Interviewer: The target is L-2-amino-thiazoline-4-carboxylic acid hydrolase from Actinomycetota.

Target sequence: MDEIAALEQSRAETRSAFENRALMYAYIYDELEAELGAERATAIMKRAVFRRGLEIGEKYRSAADAGDLAEVGRMFVEGSPVGGALFEPGIESFEQGSGSIVLRMTGCPLKDAWRAAGYSAEQIDHLCDIAAAVDHGTFEGAGLDLRFLDRQACVGSDACLLELRLRER

Starting minibinder: GEKILSEEKIEELKKWFFDEVVKPYGNVSNKPLKLRLDDLDYSFYYLLIYGKVTEEEGEKLLEEGKKLKEELKKAKQ

Predicted starting complex, target first:
């Protein structure tokens, strides 16, 4: 298999893995909701996703502890799967010394998979809220304050905008 | 070091946030306020337990919750 063909196969498998994760989120939520109600189902899933975020956040801790938000932003963009083709990450705004940075994502393979599976806009918004627990776990676990200035699954939105702020100490 | 919040204080903050913010104002339709509520929900229910939050950080979190409560009150019909 030549190198170009192997790369394209790897990219396709990566996208498929995200699609599978998205469907498992949705199906697991549906089963939990049917048995326990929406409130309990949501809490269980957010707890699990947040804990995974805490693990991911360990890699950001050194840069966050140093107050190096430029490095946090670089790691976020460069660490995105498939060279950024899936989530389309970027830096929306950053000024050195300001104590904050706004990260951006304009793509979401989870959102795309839920839409293709026929979930409503309201259902997708809720599943995105559950999935956002990973970002909260990652950056809050690393010691930063996170605010979503926007989430791309919200009505009228076209991007996720994550404002990270250094915590005062 | 800073002193980490006790389990008793964590439960007190979680109960306060639910009783005083989420229960009375959680159906907000204003998108900026909805997003702020979603963000604080993570902090009050997950970060406090798993993030080993200091007493000072907990006080700042409570302050943010009180600010959000006041804004939600103004936005309610």
């Amino acid at each position: 298999m030549d190198e170009i063909a192997a790369l394209e196969q790897s990219r396709a498998e990566t996208r498929s893995a995200f699609e599978n994760r998205a469907l498992m989120y949705a199906y697991i939520y549906d089963e939990l909701e049917a048995e326990l109600g929406a409130e309990r189902a949501t809490a269980i899933m957010k707890r699990a996703v947040f804990r995974r975020g805490l693990e991911i956040g360990e890699k950001y801790r050194s840069a966050a502890d140093a107050g190096d938000l430029a490095e946090v932003g670089r790691m976020f963009v460069e660490g995105s799967p498939v060279g950024g083709a899936l989530f389309e990450p970027g830096i929306e705004s950053f000024e050195q010394g300001s104590g904050s940075i706004v990260l951006r994502m304009t793509g979401c393979p989870l959102k795309d998979a839920w839409r293709a599976a026929g979930y409503s806009a309201e259902q997708i918004d809720h599943l995105c809220d559950i999935a956002a627990a990973v970002d909260h776990g990652t950056f809050e676990g690393a010691g930063l304050d996170l605010r979503f200035l926007d989430r791309q699954a919200c009505v009228g939105s076209d991007a996720c905008l994550l404002e990270l702020r250094l915590r005062e100490r | 070091g800073e002193k980490i919040l006790s389990e008793e204080k964590i439960e007190e903050l979680k109960k306060w946030f639910f009783d005083e913010v989420v229960k009375p104002y959680g159906n907000v339709s204003n998108k900026p306020l909805k997003l702020r509520l979603d963000d604080l929900d993570y902090s009050f229910y997950y970060l406090l337990i798993y993030g080993k939050v200091t007493e000072e950080e907990g006080e700042k979190l409570l302050e943010e919750g009180k600010k959000l409560k006041e804004e939600l009150k103004k936005a309610k019909q």

Designer: The structures and binding effects here are model predictions, so experiments might show something different.

Interviewer: The first trial is Asp38Glu. Binder Asp38, on helix 2, forms a salt bridge with target Arg151 and sits near the like-charged Asp129. Does the mutation raise, lower or preserve binding?

Designer: It raises predicted binding, and this becomes the running best. Glu38 keeps the bridge and rests against target Asp129, though it also nears Asp125. Binder Leu47 and Tyr50 lose some contacts. Glutamate's shape may simply fit this spot better than aspartate's.

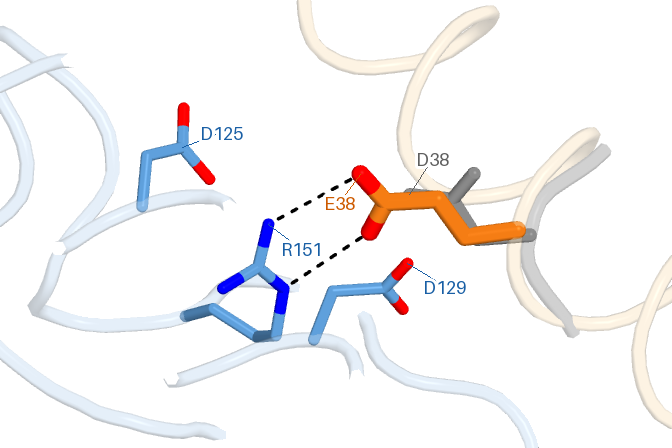
Asp38Glu is shown with the old side chain in gray, the new one in orange, and target Asp125, Asp129 and Arg151 in blue. The close-ups each come from a single predicted structure, whose polar contacts are dashed; the text goes by what most predictions agree on, which may be fewer bonds.

Interviewer: Binder Leu35, a turn earlier, lies against target Asp150. Is there any binding penalty from Leu35Ile?

Designer: Yes, a predicted penalty, so leucine stays. Ile35 touches target Phe148 and Cys154 as well as Asp150, so lost contacts don't explain it. Isoleucine branches close to the backbone, which may suit this helix less well.

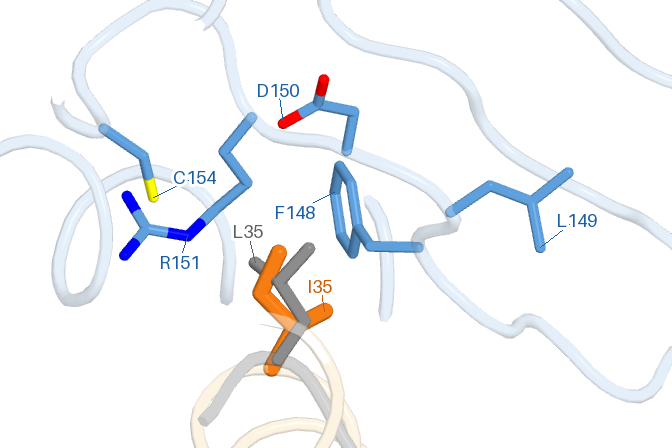
Leu35Ile is shown beside target Phe148, Asp150 and Cys154.

Interviewer: Does Leu35Asp, replacing that same leucine beside target Asp150, improve or worsen binding?

Designer: It greatly worsens predicted binding and is dropped. No reliable bound arrangement emerges. Trading a hydrophobic side chain for a negative charge next to an aspartate probably costs packing and adds repulsion.

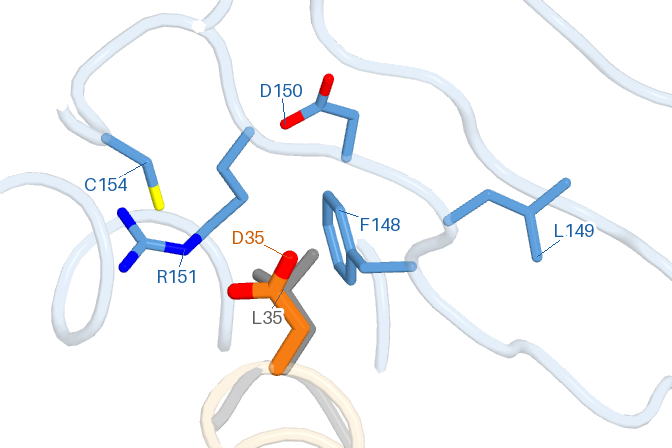
Leu35Asp is laid onto the earlier design's pose, near target Asp150 and Arg151.

Interviewer: Binder Glu38 pairs with target Arg151, and binder Tyr50, farther along helix 2, touches target Leu54. With Glu38Tyr/Tyr50Trp, would binding suffer?

Designer: Yes, it is expected to suffer, and neither is kept. The binder's placement becomes uncertain. The larger rings may be hard to accommodate, but I can't assign the loss to either one.

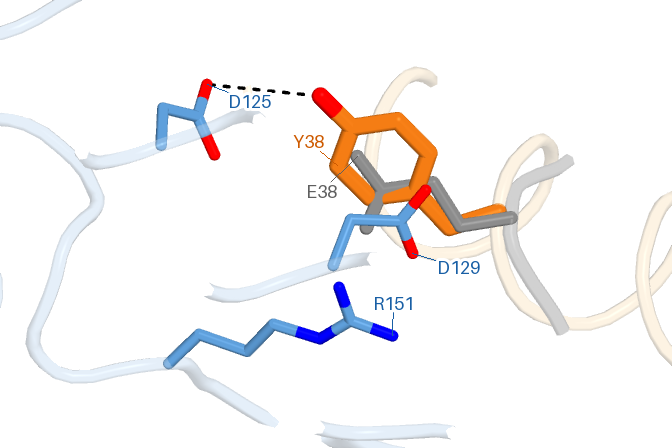
Glu38Tyr is shown with target Asp125, Asp129 and Arg151.

Interviewer: Binder Lys31, early in helix 2, forms a salt bridge with target Asp150 and a hydrogen bond with Ser157. Binder Tyr50 still meets target Leu54. Is binding up, down or flat after Lys31Asn/Tyr50Ser?

Designer: Down in the prediction, so the running best stands. Asn31 hydrogen-bonds to the backbone of target Val155, while Ser50 finds no lasting partner. The lost charge pair, the lost ring packing or both could be responsible.

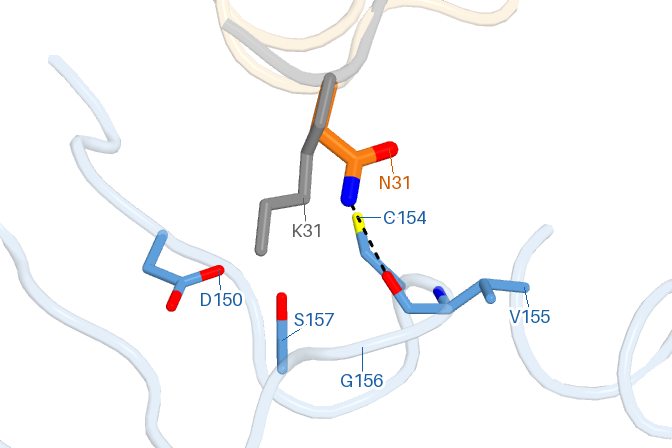
Lys31Asn is shown near target Asp150, Val155 and Ser157.

Interviewer: Binder Asp39 hydrogen-bonds to target His136 and the backbone of Phe148, and lies against Arg147. If the running best acquires Lys31Glu/Asp39Gln, also replacing the lysine paired with target Asp150, which way does binding move?

Designer: Most likely far downward, and the pair is discarded. The model can't place this binder with confidence. Glu31 might repel target Asp150, and Gln39 might disrupt the hydrogen bonds, but their effects aren't separated.

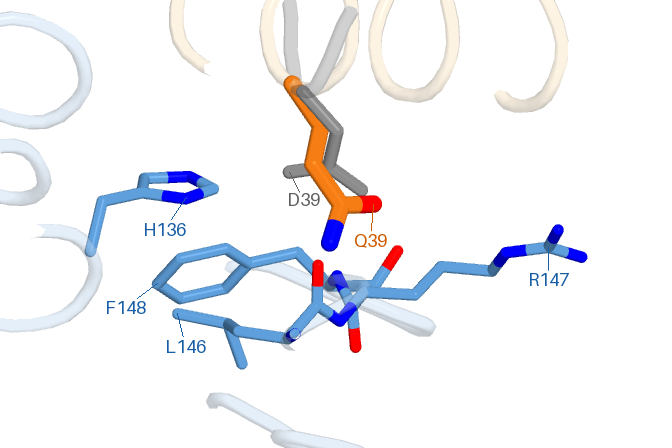
Asp39Gln is laid onto the earlier design's pose, beside target His136, Arg147 and Phe148.

Interviewer: Binder Arg36 rests against the like-charged target Arg147, near binder Asp39's bonds to His136 and Phe148. Does Arg36Val/Asp39Glu raise, lower or preserve binding?

Designer: It lowers computed binding, so both original residues remain. There is no dependable structure to read contacts from. Any relief of repulsion may be outweighed by an overlong side chain at 39 or by valine's weak preference for helices.

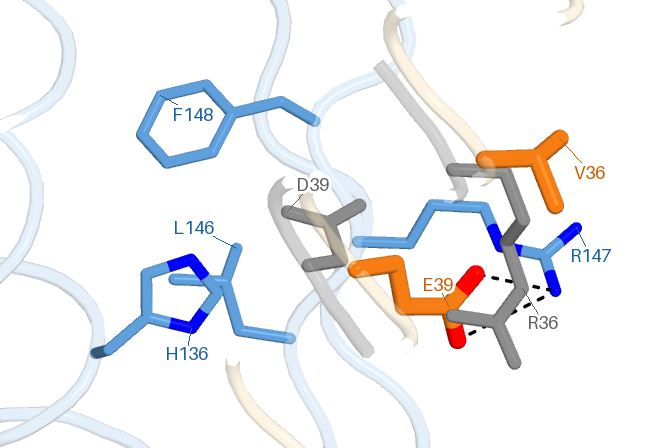
Arg36Val/Asp39Glu is shown with target His136, Arg147 and Phe148.

Interviewer: Is there a penalty from Lys31Val alone, where the binder's lysine reaches target Asp150 and Ser157?

Designer: Yes, the model gives a penalty, and lysine stays. Val31 touches target Cys154 instead, and binder Glu64 gains a salt bridge with target Arg147. Those apparently don't make up for the lysine's polar contacts.

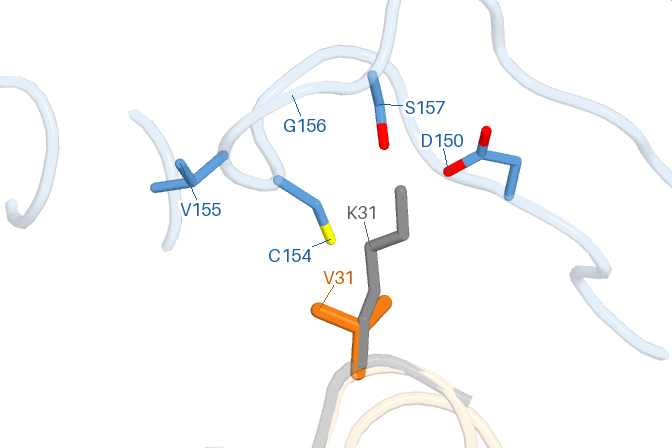
Lys31Val is shown near target Asp150, Cys154 and Ser157.

Interviewer: Binder Tyr42, in the middle of helix 2, sits against target Phe50, Ala133 and His136 and hydrogen-bonds to Ala133's backbone. Does Tyr42Thr improve or worsen binding?

Designer: It improves modelled binding and joins Glu38 in the running best. Thr42 keeps those packing partners and hydrogen-bonds to target Lys46, while binder Ser43 gains a hydrogen bond to target Glu140. A compact polar side chain may let the helix settle more comfortably.

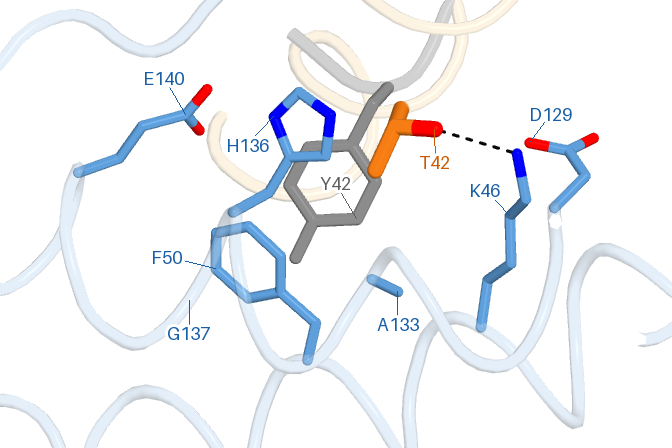
Tyr42Thr is shown among target Lys46, Phe50, Ala133 and His136.

Interviewer: Binder Tyr45, a turn later, leans on target Ala43 and Lys46. Would binding suffer with Tyr45Leu?

Designer: No, it is predicted to hold about steady, and without a gain the tyrosine stays. Leu45 still touches target Lys46 but not Ala43, suggesting that the ring adds little in this design.

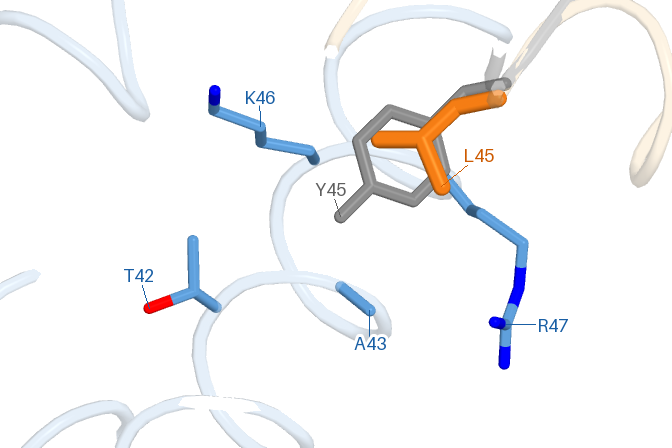
Tyr45Leu is shown beside target Ala43, Lys46 and Arg47.

Interviewer: Binder Glu38 bridges to target Arg151, close to the acidic Asp125 and Asp129. Up, down or flat after Glu38Ser?

Designer: Roughly flat in the model, so Glu38 remains. Ser38 gives up the salt bridge but hydrogen-bonds to target Asp129. That bond and reduced repulsion may offset the loss.

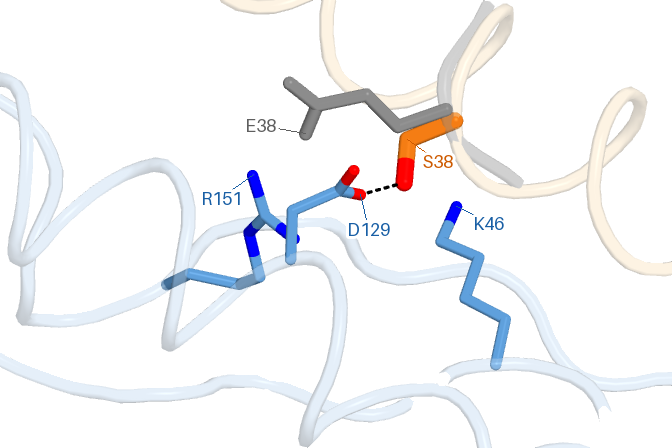
Glu38Ser is shown with target Lys46, Asp129 and Arg151.

Interviewer: Binder Lys34, on helix 2, forms a salt bridge with target Asp125 but sits near the positive Arg151. Which way would Lys34Val move binding?

Designer: Sharply downward, by the prediction, so it is rejected. Val34 has no stable contact with the target. Binder Phe18 also loses touch with target Glu39, and binder Thr42 with target Ala133. The bridge may help seat the whole binder.

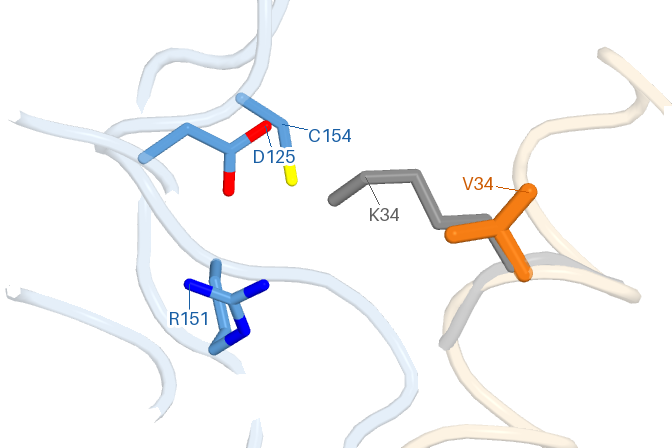
Lys34Val is shown near target Asp125, Arg151 and Cys154.

Interviewer: Binder Leu35 now lies against target Asp150 and Arg151, and binder Asp39 still bonds to target His136 and Phe148. Does Leu35Ala/Asp39Glu raise, lower or preserve binding?

Designer: It lowers predicted binding a great deal, and neither mutation is kept. The modelled complex is too uncertain to interpret. Alanine probably supplies too little packing, and glutamate may overshoot the hydrogen-bond partners, though neither is tested alone.

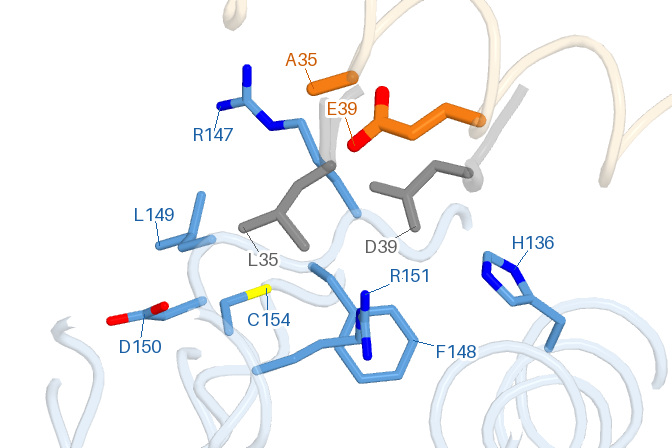
Leu35Ala/Asp39Glu is shown with target His136, Phe148, Asp150 and Arg151.

Interviewer: Back at binder Glu38, with its bridge to target Arg151 and its contact with Asp129, is there any penalty from Glu38Asn?

Designer: Yes, a computed penalty, so glutamate stays. Asn38 touches and hydrogen-bonds to target Asp129 but lacks the bridge. Serine loses that bridge without harm, so the contacts don't fully explain this. The branched shape shared by asparagine and aspartate may fit poorly.

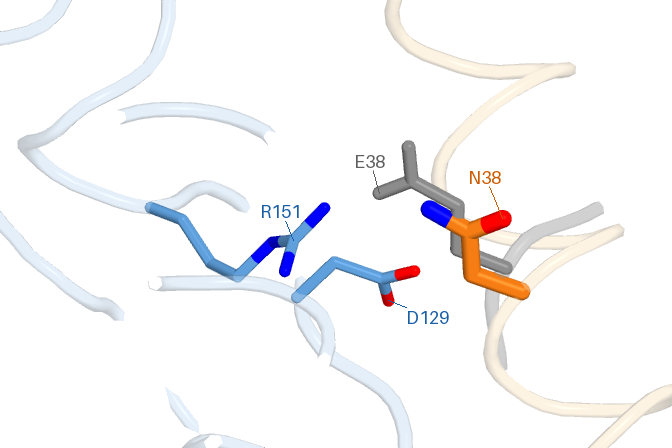
Glu38Asn is shown beside target Asp129 and Arg151.

Interviewer: On helix 2, binder Asp41 only grazes target Lys46, while binder Tyr46 rests on target Phe50. Does Asp41Gly/Tyr46Ala improve or worsen binding?

Designer: It greatly improves predicted binding, and both mutations enter the running best. Gly41 still just grazes Lys46, and Ala46 still meets Phe50. Elsewhere, binder Glu38 gains a backbone hydrogen bond with target Lys46, and binder Tyr45 a hydrogen bond with target Glu39.

Binder Arg36 moves away from the like-charged target Arg147, although binder Lys14 now nears target Arg47. Binder Asp39 loses its contact with target Arg147, and binder Ser43 its bond to target Glu140. Less bulk may let the helix reseat, but neither mutation can take the credit alone.

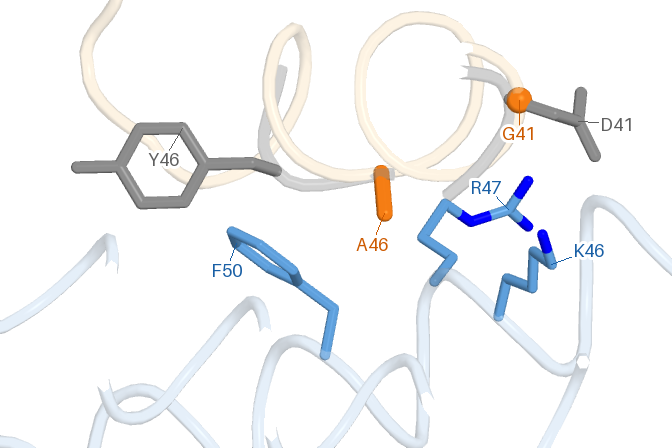
Asp41Gly/Tyr46Ala is shown with the old binder laid onto the new pose, near target Lys46, Arg47 and Phe50.

Interviewer: Binder Thr42 hydrogen-bonds to target Lys46 and touches Ala133 and His136. If Thr42Tyr restores the original residue, would binding suffer?

Designer: Yes, it is expected to suffer badly, so threonine stays. Tyr42 contacts target Lys46, Ala132, Ala133 and His136 and hydrogen-bonds to Asp129. However, binder Glu38 loses its backbone bond with target Lys46, and binder Tyr45 its packing against target Glu39. Despite its own contacts, the ring may push the helix out of a better position.

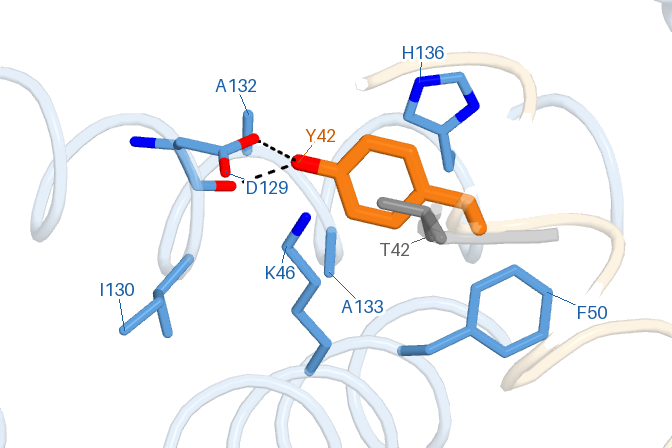
Thr42Tyr is shown among target Lys46, Asp129, Ala133 and His136.

Interviewer: Binder Lys31 still engages target Asp150 and Ser157. Is binding up, down or flat after Lys31Ile?

Designer: Down, according to the model, and the running best is unchanged. Like valine, Ile31 touches only target Cys154. A hydrophobic contact again seems a poor substitute for the salt bridge and hydrogen bond.

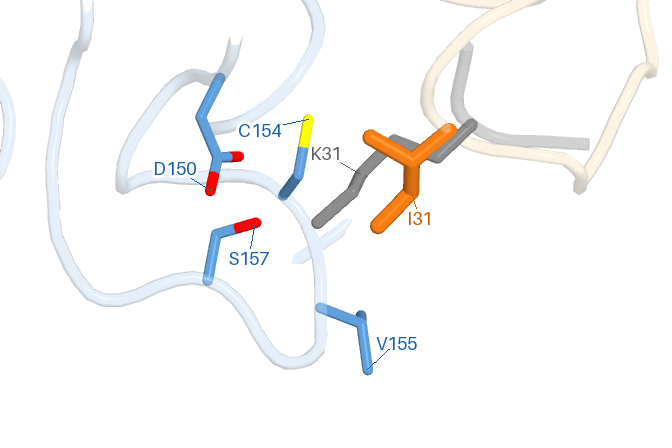
Lys31Ile is shown near target Asp150, Cys154 and Ser157.

Interviewer: Binder Val22, on helix 1, just brushes target Glu39. If the running best acquires Val22Glu, where does binding go?

Designer: Probably nowhere. The prediction is about level, and valine is retained. Glu22 makes equally little contact, though binder Tyr45 loses its packing against target Glu39. The position seems too peripheral for the new charge to matter much.

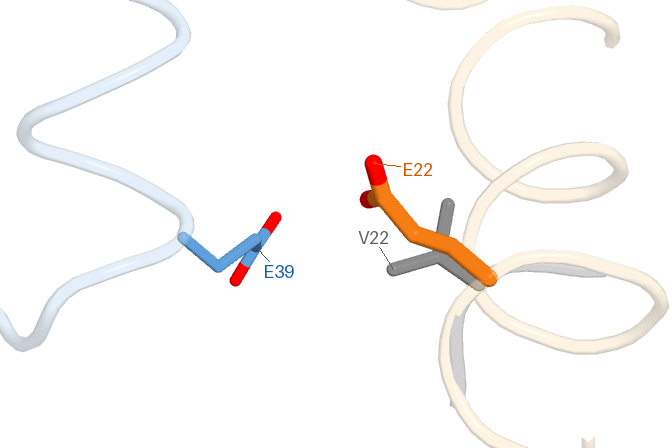
Val22Glu is shown beside target Glu39.

Interviewer: Which design is the best overall?

Designer: The one carrying Asp38Glu/Asp41Gly/Tyr42Thr/Tyr46Ala. It is predicted to bind far better than the start, and its interface is modelled with confidence.

Final sequence: GEKILSEEKIEELKKWFFDEVVKPYGNVSNKPLKLRLEDLGTSFYALLIYGKVTEEEGEKLLEEGKKLKEELKKAKQ

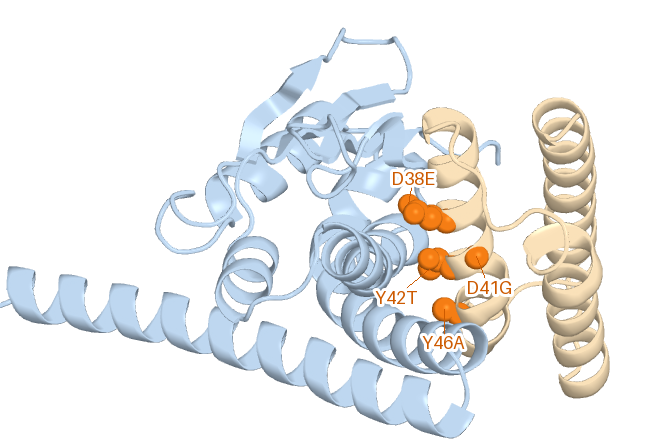
The whole final complex is shown with the target in pale blue, the binder in pale orange, and side chains that differ from the start as orange spheres.

Interviewer: What does this target want from a binder?

Designer: The predictions favor an interface carried by helix 2, with charged anchors toward its start. Binder Lys31 pairs with target Asp150, and binder Lys34 with target Asp125. Leucine at binder position 35 supplies packing against target Asp150 and Arg151. Position 38 favors glutamate, which reaches target Arg151, though serine does about as well. Binder Asp39 bonds to target His136 and the Phe148 backbone and looks worth keeping, although it is only ever changed alongside another residue.

In the middle of the helix, they favor small side chains: threonine at 42, facing target Lys46, Ala133 and His136, and glycine at 41 together with alanine at 46. Farther along, binder Leu47, Ile49 and Tyr50 cover the target patch around Arg47, Phe50 and Arg51. Binder positions 22 and 45 tolerate the replacements tried.

They argue against hydrophobic replacements for the anchoring lysines, isoleucine or aspartate at 35, aspartate or asparagine at 38, and tyrosine at 42. Extra contacts from one side chain don't guarantee stronger predicted binding, and the fit of the whole helix appears to matter more.